The target is the KH-like domain of the GTPase Der from Azorhizobium caulinodans.

Target sequence: TRIPTNPLNRYLQEATDSHPPPAVSGRRVKIRYMTQPKARPPSFVLFCSRPEALPESYLRYITNGLREAFSLPGVPIRLTLREKG

Starting minibinder: QLNIAGMSDATVRRVMFNAYVPIIGDLFSDEELRETLAADSADQLRQIAQDFYDDGDENQIRAMKEAQ

Predicted complex (target, then binder):
């Protein structure tokens, strides 16, 4: 099932407020928003300022929370990062 | 100049499709992108489109203007 962008970003705001992304090289990575263009497998795009700077552990935090918040099945979640601003 | 607030619902969906293609078109089909944009509210898409335009990325702005 495809989750619309509004509830995804409500989740994303709550997740980033609870556990902010790290500052890397003295600069904070800005998490902009997320969307899910493909439902099977569940495939999301996260737009952020410096995708290469986000640690894998932070990406796991986001995807684990997605699975819990939206009761996603135990299949792999694909999360791709793209630079935006 | 791009008047996002004045766009019809159909126009804002076309604008966002054109903004997405250069960024994530390698990952998703045109149909998948159109379906997700059709499912999102037009008011939210106006907010996203305004954020894209304000970022000032020339390629994205050009692609957005071509949808009009």
């Amino acid at each position: 099932t495809r989750i619309p962008t509004n509830p995804l970003n409500r989740y994303l705001q709550e997740a980033t407020d609870s556990h902010p992304p790290p500052a890397v090289s003295g600069r904070r990575v800005k998490i902009r928003y997320m969307t899910q263009p493909k439902a099977r497998p569940p495939s999301f795009v996260l737009f952020c300022s410096r995708p290469e700077a986000l640690p894998e552990s932070y990406l796991r935090y986001i995807t684990n929370g997605l699975r819990e918040a939206f009761s996603l099945p135990g299949v792999p979640i694909r999360l791709t990062l793209r630079e935006k601003g | 100049q791009l008047n996002i607030a004045g766009m019809s619902d159909a126009t804002v969906r076309r604008v966002m499709f054109n903004a997405y293609v250069p960024i994530i078109g390698d990952l998703f089909s045109d149909e998948e992108l159109r379906e997700t944009l059709a499912a999102d509210s037009a008011d939210q898409l106006r907010q996203i489109a305004q954020d894209f335009y304000d970022d000032g990325d020339e390629n994205q702005i050009r692609a957005m203007k071509e949808a009009q």

All structures and binding changes here are computational predictions, not measurements.

True or false: Leu27Asp + Asp40Leu + Gln44Asn + Asp55Glu would boost the starting binder's affinity. Binder Leu27 rests against target Thr80 and Arg82, Asp40 and Gln44 hydrogen-bond to target Thr5 and Asn6 respectively, and Asp55 pairs with target Arg32 and Lys84.

Result: False; predicted affinity falls sharply, and no reliable binding pose emerges. Charging a greasy contact and removing Asp40's polar side chain are both plausible causes.

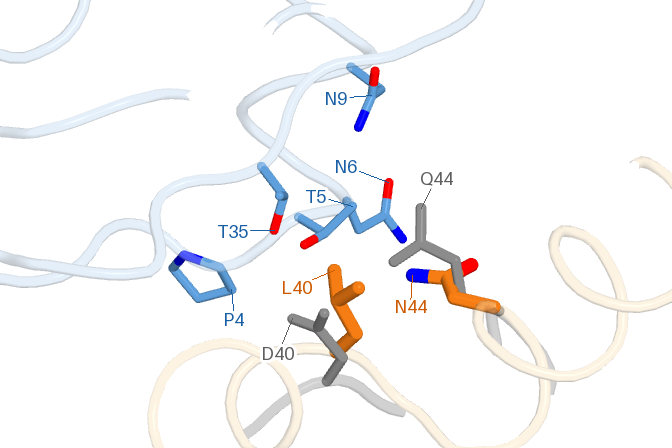
Asp40Leu and Gln44Asn on the earlier design's pose near target Thr5 and Asn6, with old side chains gray, new ones orange and target residues blue. Only one of the repeated predictions is pictured each time, with dashes for its possible hydrogen bonds; the description keeps to bonds found in a majority of the models.

Is binding stronger or weaker for Tyr20Lys + Ile24Leu + Phe28Tyr? In the binder's first helix, Tyr20 hydrogen-bonds to target Tyr33 and touches Phe47, while Ile24 meets target Val45. Phe28, in the next loop, nestles among target Pro37, Lys38, Ser43 and Val45.

Result: Much weaker, the model predicts, with no dependable pose. Added charge and polarity probably suit this largely hydrophobic patch poorly.

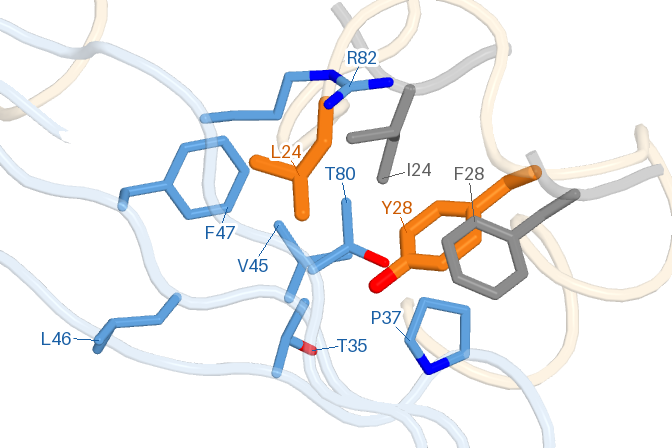
Phe28Tyr and Ile24Leu on the earlier pose, near target Pro37, Val45 and Phe47.

Is binding worse or better with Val21Lys? Binder Val21, in the first helix, has no lasting contact with the target.

Result: Far worse in the prediction. Lys21 makes no steady contact either, but target Tyr33 trades its hydrogen bond with binder Tyr20 for one with Asp51, suggesting an indirect disturbance.

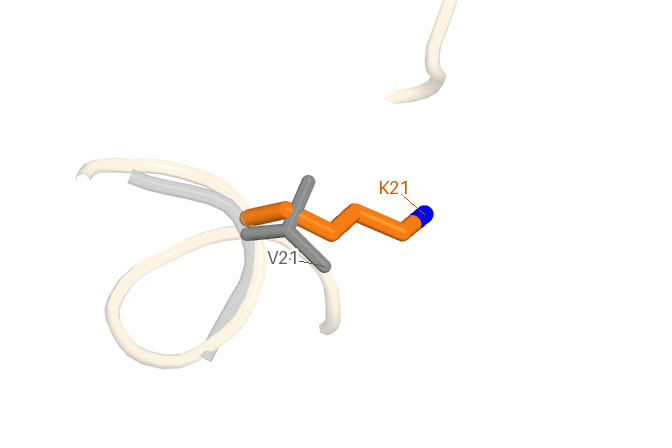
Val21Lys, with no target residue close enough to draw.

Would Ile23Arg + Phe52Val + Asp55Leu hurt the binder's grip? Binder Ile23 lies against target Phe47 and Arg82. In the third helix, Phe52 touches target Tyr33 and Lys84, and Asp55 forms salt bridges with target Arg32 and Lys84.

Result: Yes, modelled binding weakens greatly, and the binder's placement becomes uncertain. Arginine may repel target Arg82, while the other mutations remove an aromatic surface and a complementary charge.

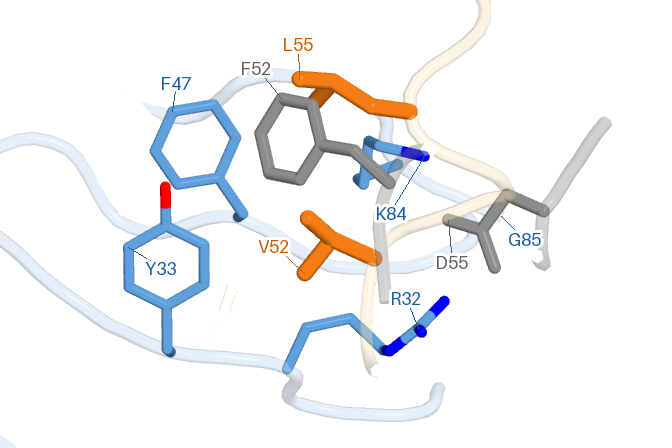
Asp55Leu and Phe52Val on the earlier pose, near target Arg32, Tyr33 and Lys84.

True or false: Ile23Tyr + Leu27Glu + Glu32Asp + Gln44Asn would raise affinity. Binder Ile23 and Leu27 both lean on target Arg82, Glu32 touches target Lys38, and Gln44 meets target Thr5 and Asn6.

Result: False; computed affinity drops steeply, with no convincing pose. A bulky ring and a charge may disrupt the first helix's packing, though no mutation can be blamed individually.

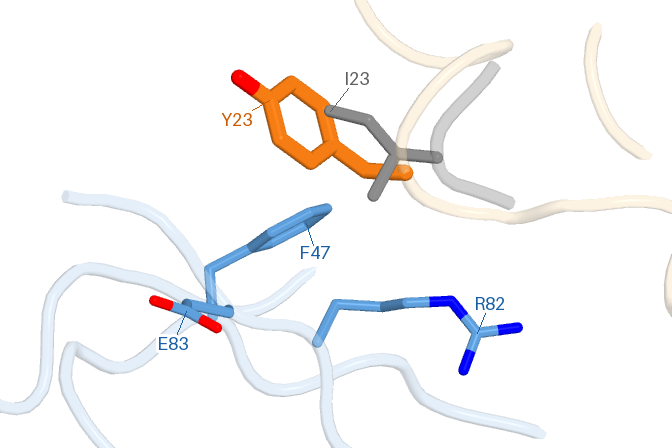
Ile23Tyr beside target Phe47, Arg82 and Glu83.

Pick the word for binding with Glu31Gln + Glu32Asp + Ala39Gly: stronger or weaker? All sit in the binder's second helix, and only Glu32 has a steady partner, target Lys38.

Result: Stronger, by prediction, and this becomes the best design so far. Asp32 keeps the contact with target Lys38, and Gly39 just grazes target Arg2 and Pro4. These small differences do not explain the gain.

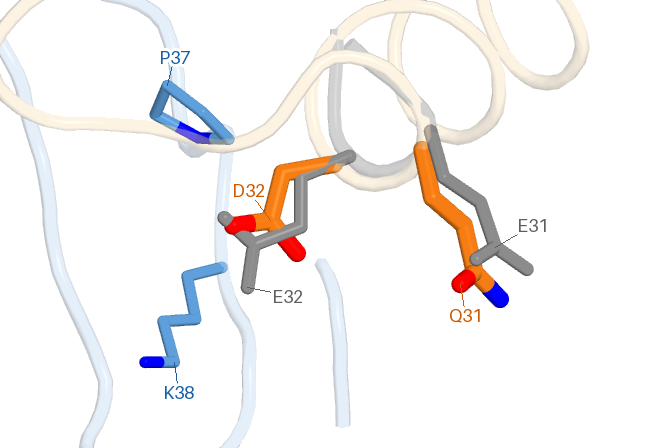
Glu32Asp and Glu31Gln, with target Pro37 and Lys38.

Is binding worse or better after adding Leu27Glu + Phe28Ile + Ile48Leu? Binder Leu27 touches target Thr80 and Arg82, Phe28 covers the patch around target Pro37 and Val45, and Ile48 meets target Tyr33.

Result: Predicted binding is far worse, without a trustworthy pose. Each mutation alters a hydrophobic contact, so poorer packing is a likely cause.

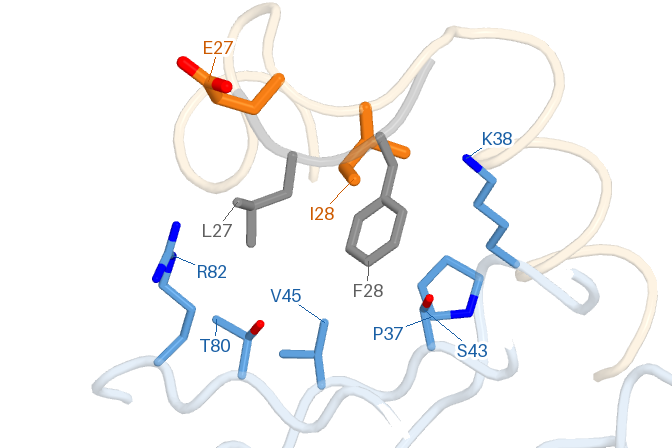
Phe28Ile and Leu27Glu on the earlier pose, near target Pro37, Val45, Thr80 and Arg82.

Would Ile23Glu + Asp32His + Asp40Gln + Asp51Glu loosen the binder's hold? Binder Ile23 contacts target Phe47 and Arg82, Asp32 touches target Lys38, and Asp51 brushes target Arg32. Asp40 hydrogen-bonds to target Thr5 and here also pairs with Arg2.

Result: Yes, expected binding weakens severely, and the model cannot place the binder reliably. Any attraction between Glu23 and target Arg82 apparently fails to offset the disruption.

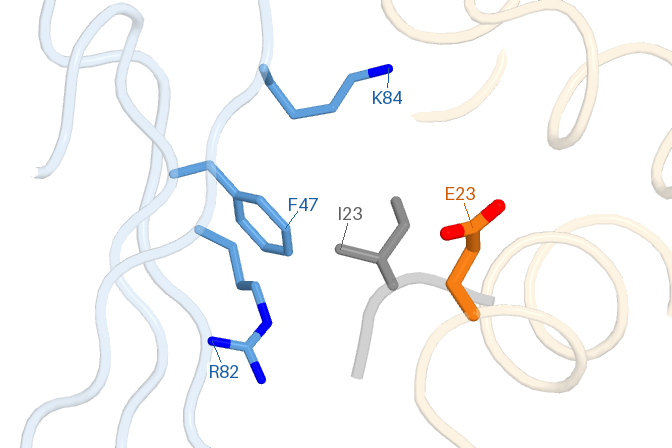
Ile23Glu on the earlier pose, near target Phe47, Arg82 and Lys84.

True or false: Ala5Pro would boost affinity. Binder Ala5 sits in a loop near the chain's start, without steady target contact.

Result: False; predicted affinity goes down. Pro5 finds no partner either. Binder Leu27 slips off target Arg82, while Gln44 gains a hydrogen bond to the target's Asn6 backbone and Phe52 reaches target Phe47. These mixed shifts leave the cause unclear.

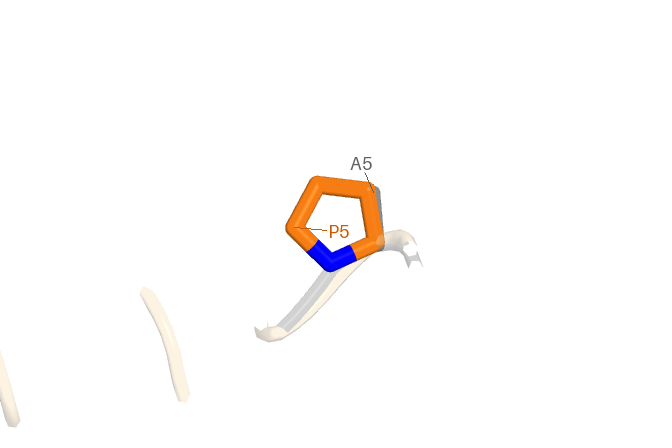
Ala5Pro, with no target residue near enough to show.

Which word fits the Gln44Thr variant's binding: stronger or weaker? Gln44, in the binder's third helix, rests on Thr5 and Asn6 in a target helix.

Result: Neither; the prediction is about equal, and the best design so far stays unchanged. The shorter Thr44 touches only target Thr5, suggesting that the Asn6 contact is dispensable.

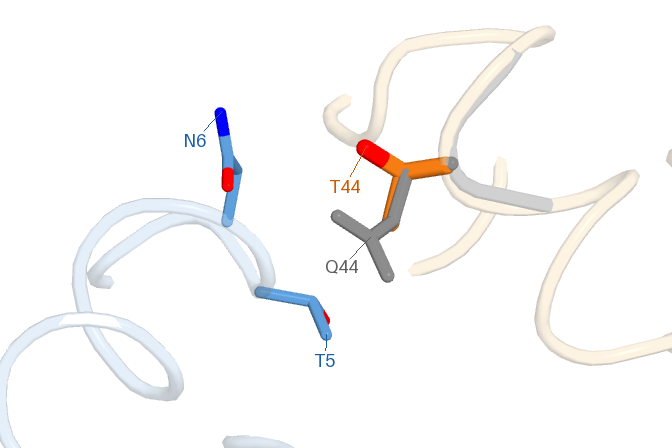
Gln44Thr beside target Thr5 and Asn6.

Is binding worse or better with Asn3Asp + Ala5Pro + Val21Lys + Gln44Thr? Binder Asn3, Ala5 and Val21 lack steady target contacts, while Gln44 touches target Thr5 and Asn6.

Result: Better in the model, and all four mutations carry forward. Among them, only Thr44 contacts the target, at Thr5. Elsewhere, binder Tyr20, Asp51 and Phe52 gain contacts with target Tyr33, Lys84 and Phe47 respectively, while some packing against target Arg2, Lys38 and Arg82 disappears.

Ala5Pro and Val21Lys each lower predicted binding alone, so their effects seem to depend on context. Asn3Asp may contribute, but no variant isolates it.

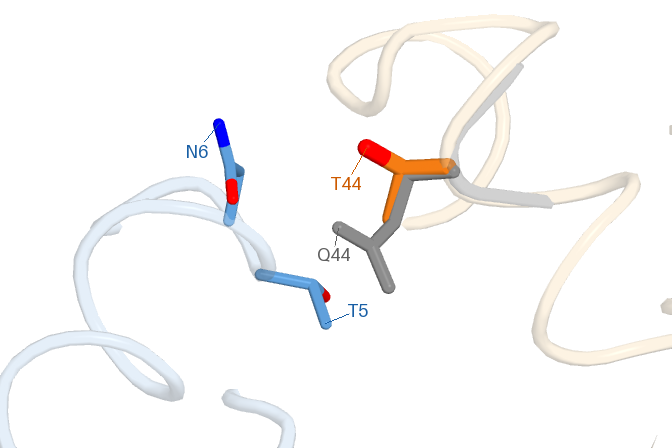
Gln44Thr in the combined variant, beside target Thr5 and Asn6.

Would Ala19Leu hurt the binder's grip? Ala19 lies in the binder's first helix and has no regular target partner.

Result: No, it improves predicted binding and is kept. Leu19 has no steady target contact, but binder Ile23 regains its packing against target Phe47. The larger side chain may help seat the helix.

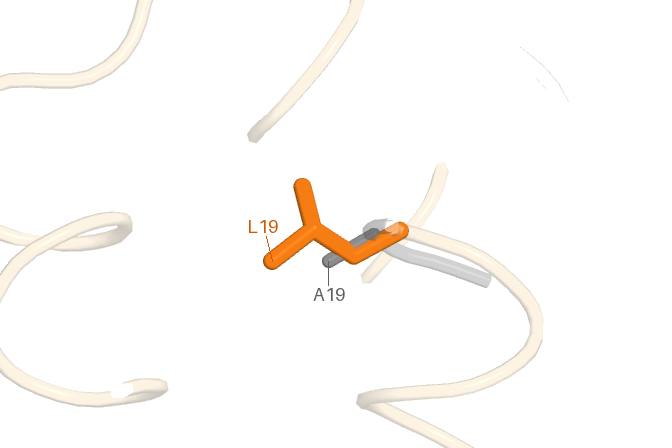
Ala19Leu, with no target residue within drawing range.

True or false: Tyr20Ser + Ile24Phe + Asp40Ser + Phe52Gln would increase affinity. Binder Tyr20 and Phe52 both engage target Tyr33 and Phe47, Ile24 touches target Val45, and Asp40 hydrogen-bonds to target Thr5.

Result: False; computed affinity plunges, and the pose is unresolved. Losing both aromatic rings probably strips packing from the target's strands, though the other mutations may also matter.

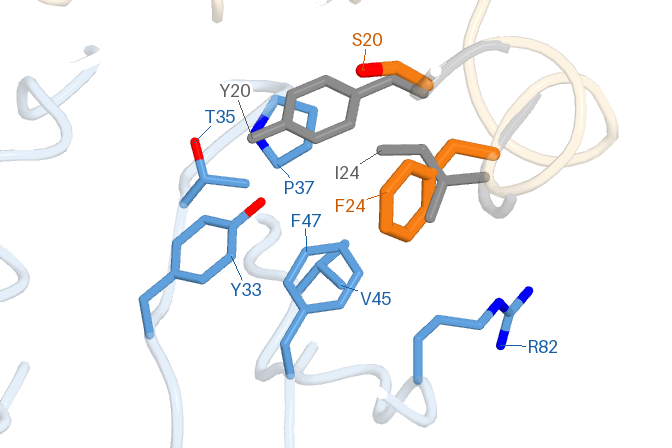
Ile24Phe and Tyr20Ser on the earlier pose, near target Tyr33, Val45 and Phe47.

Stronger or weaker: which describes binding with Asp40Tyr? From the loop between the binder's second and third helices, Asp40 hydrogen-bonds to both the backbone and side chain of target Thr5.

Result: Much weaker by prediction, with no credible pose. A compact carboxylate suits the hydrogen-bond donors at the start of a target helix, and bulky tyrosine probably cannot reproduce that fit.

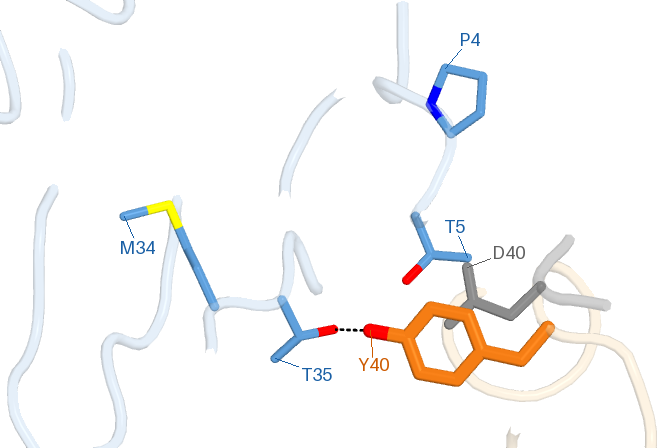
Asp40Tyr near target Pro4, Thr5, Met34 and Thr35.

Is binding worse or better with Ser29Thr + Asp32Glu + Thr44Asn + Ala49Leu? Binder Asp32 touches target Lys38 and Thr44 touches target Thr5. Ser29, in a loop, and Ala49, in the third helix, have no steady target partners.

Result: Far worse, the model predicts. Glu32 still meets target Lys38, but Asn44 only skims target Thr5 and Asn6. Binder Thr36 loses its hydrogen bond to the target's Pro37 backbone, although Asp51 gains a salt bridge with target Arg32. The helices may have shifted unfavorably.

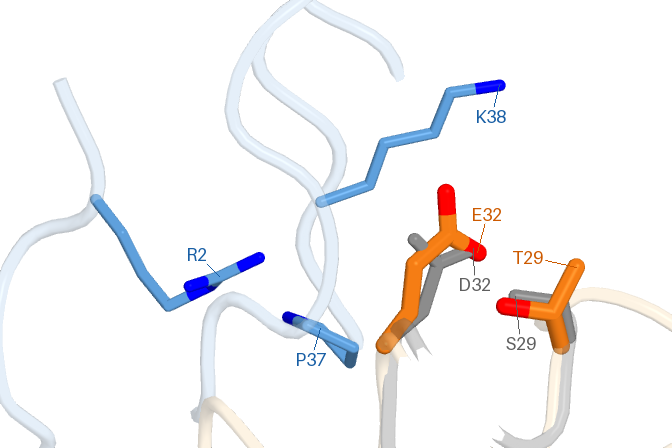
Asp32Glu and Ser29Thr, with target Arg2, Pro37 and Lys38.

Would Ile23Leu + Asp32Glu + Thr44Glu hurt the binder's grip? Binder Ile23 presses against target Phe47 and Arg82, Asp32 against target Lys38, and Thr44 against target Thr5.

Result: Yes, it weakens predicted binding. Leu23 keeps a backbone hydrogen bond to target Arg82 but loses the packing. Glu32 retains target Lys38, Glu44 moves to target Asn6, and binder Thr36 loses a hydrogen bond to the target's Gln36 backbone. Isoleucine's shape may matter, though this variant cannot separate the causes.

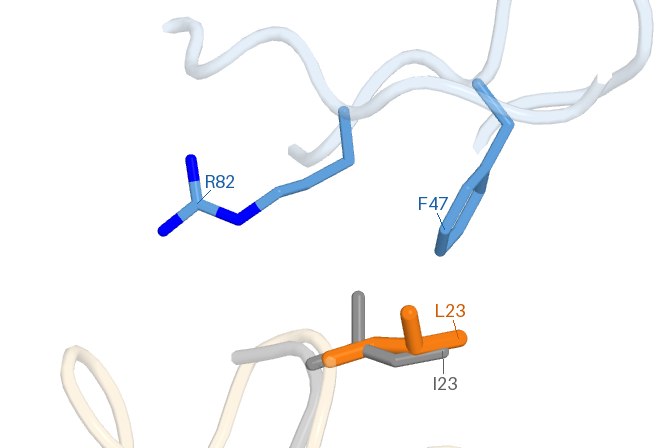
Ile23Leu beside target Phe47 and Arg82.

The best design overall carries Asn3Asp + Ala5Pro + Ala19Leu + Val21Lys + Glu31Gln + Glu32Asp + Ala39Gly + Gln44Thr. It is predicted to bind far better than the start, with a confidently modelled interface.

Final sequence: QLDIPGMSDATVRRVMFNLYKPIIGDLFSDQDLRETLAGDSADTLRQIAQDFYDDGDENQIRAMKEAQ

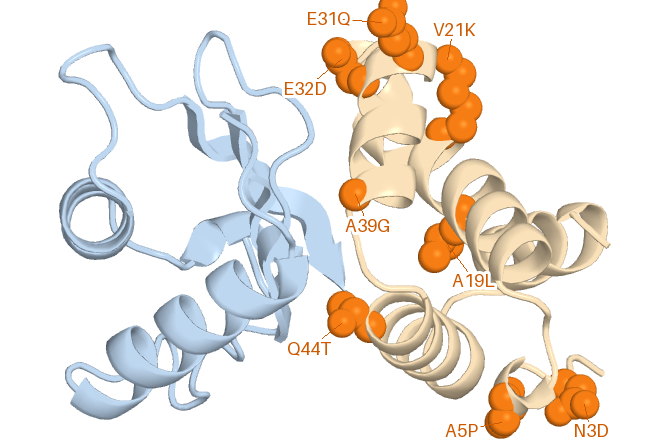
The final complex, with the target pale blue, the binder pale orange and side chains that differ from the start as orange spheres.

The predictions favor a binder that covers the target's strands with aromatic and branched hydrophobic side chains. Binder Tyr20, Ile23, Ile48 and Phe52 gather around target Tyr33 and Phe47, Ile24 and Phe28 cover target Val45, and Leu27 meets target Thr80. These positions change only in combinations, so their individual importance is inferred.

Around that core, the favored design uses acids: binder Asp26, Glu35 and Asp55 pair with target Arg82, Arg2 and Lys84 respectively. Short polar side chains supply hydrogen bonds, from binder Asp40 to target Thr5 and from Thr36 to the target backbone at Gln36 and Pro37. Binder position 44 accepts glutamine or threonine.

The predictions argue against putting charge into the hydrophobic core, shrinking its aromatic rings or replacing Asp40, especially with something bulky. They favor keeping those contacts and varying positions around them, as with Ala19Leu, while checking each mutation in the sequence where it will be used.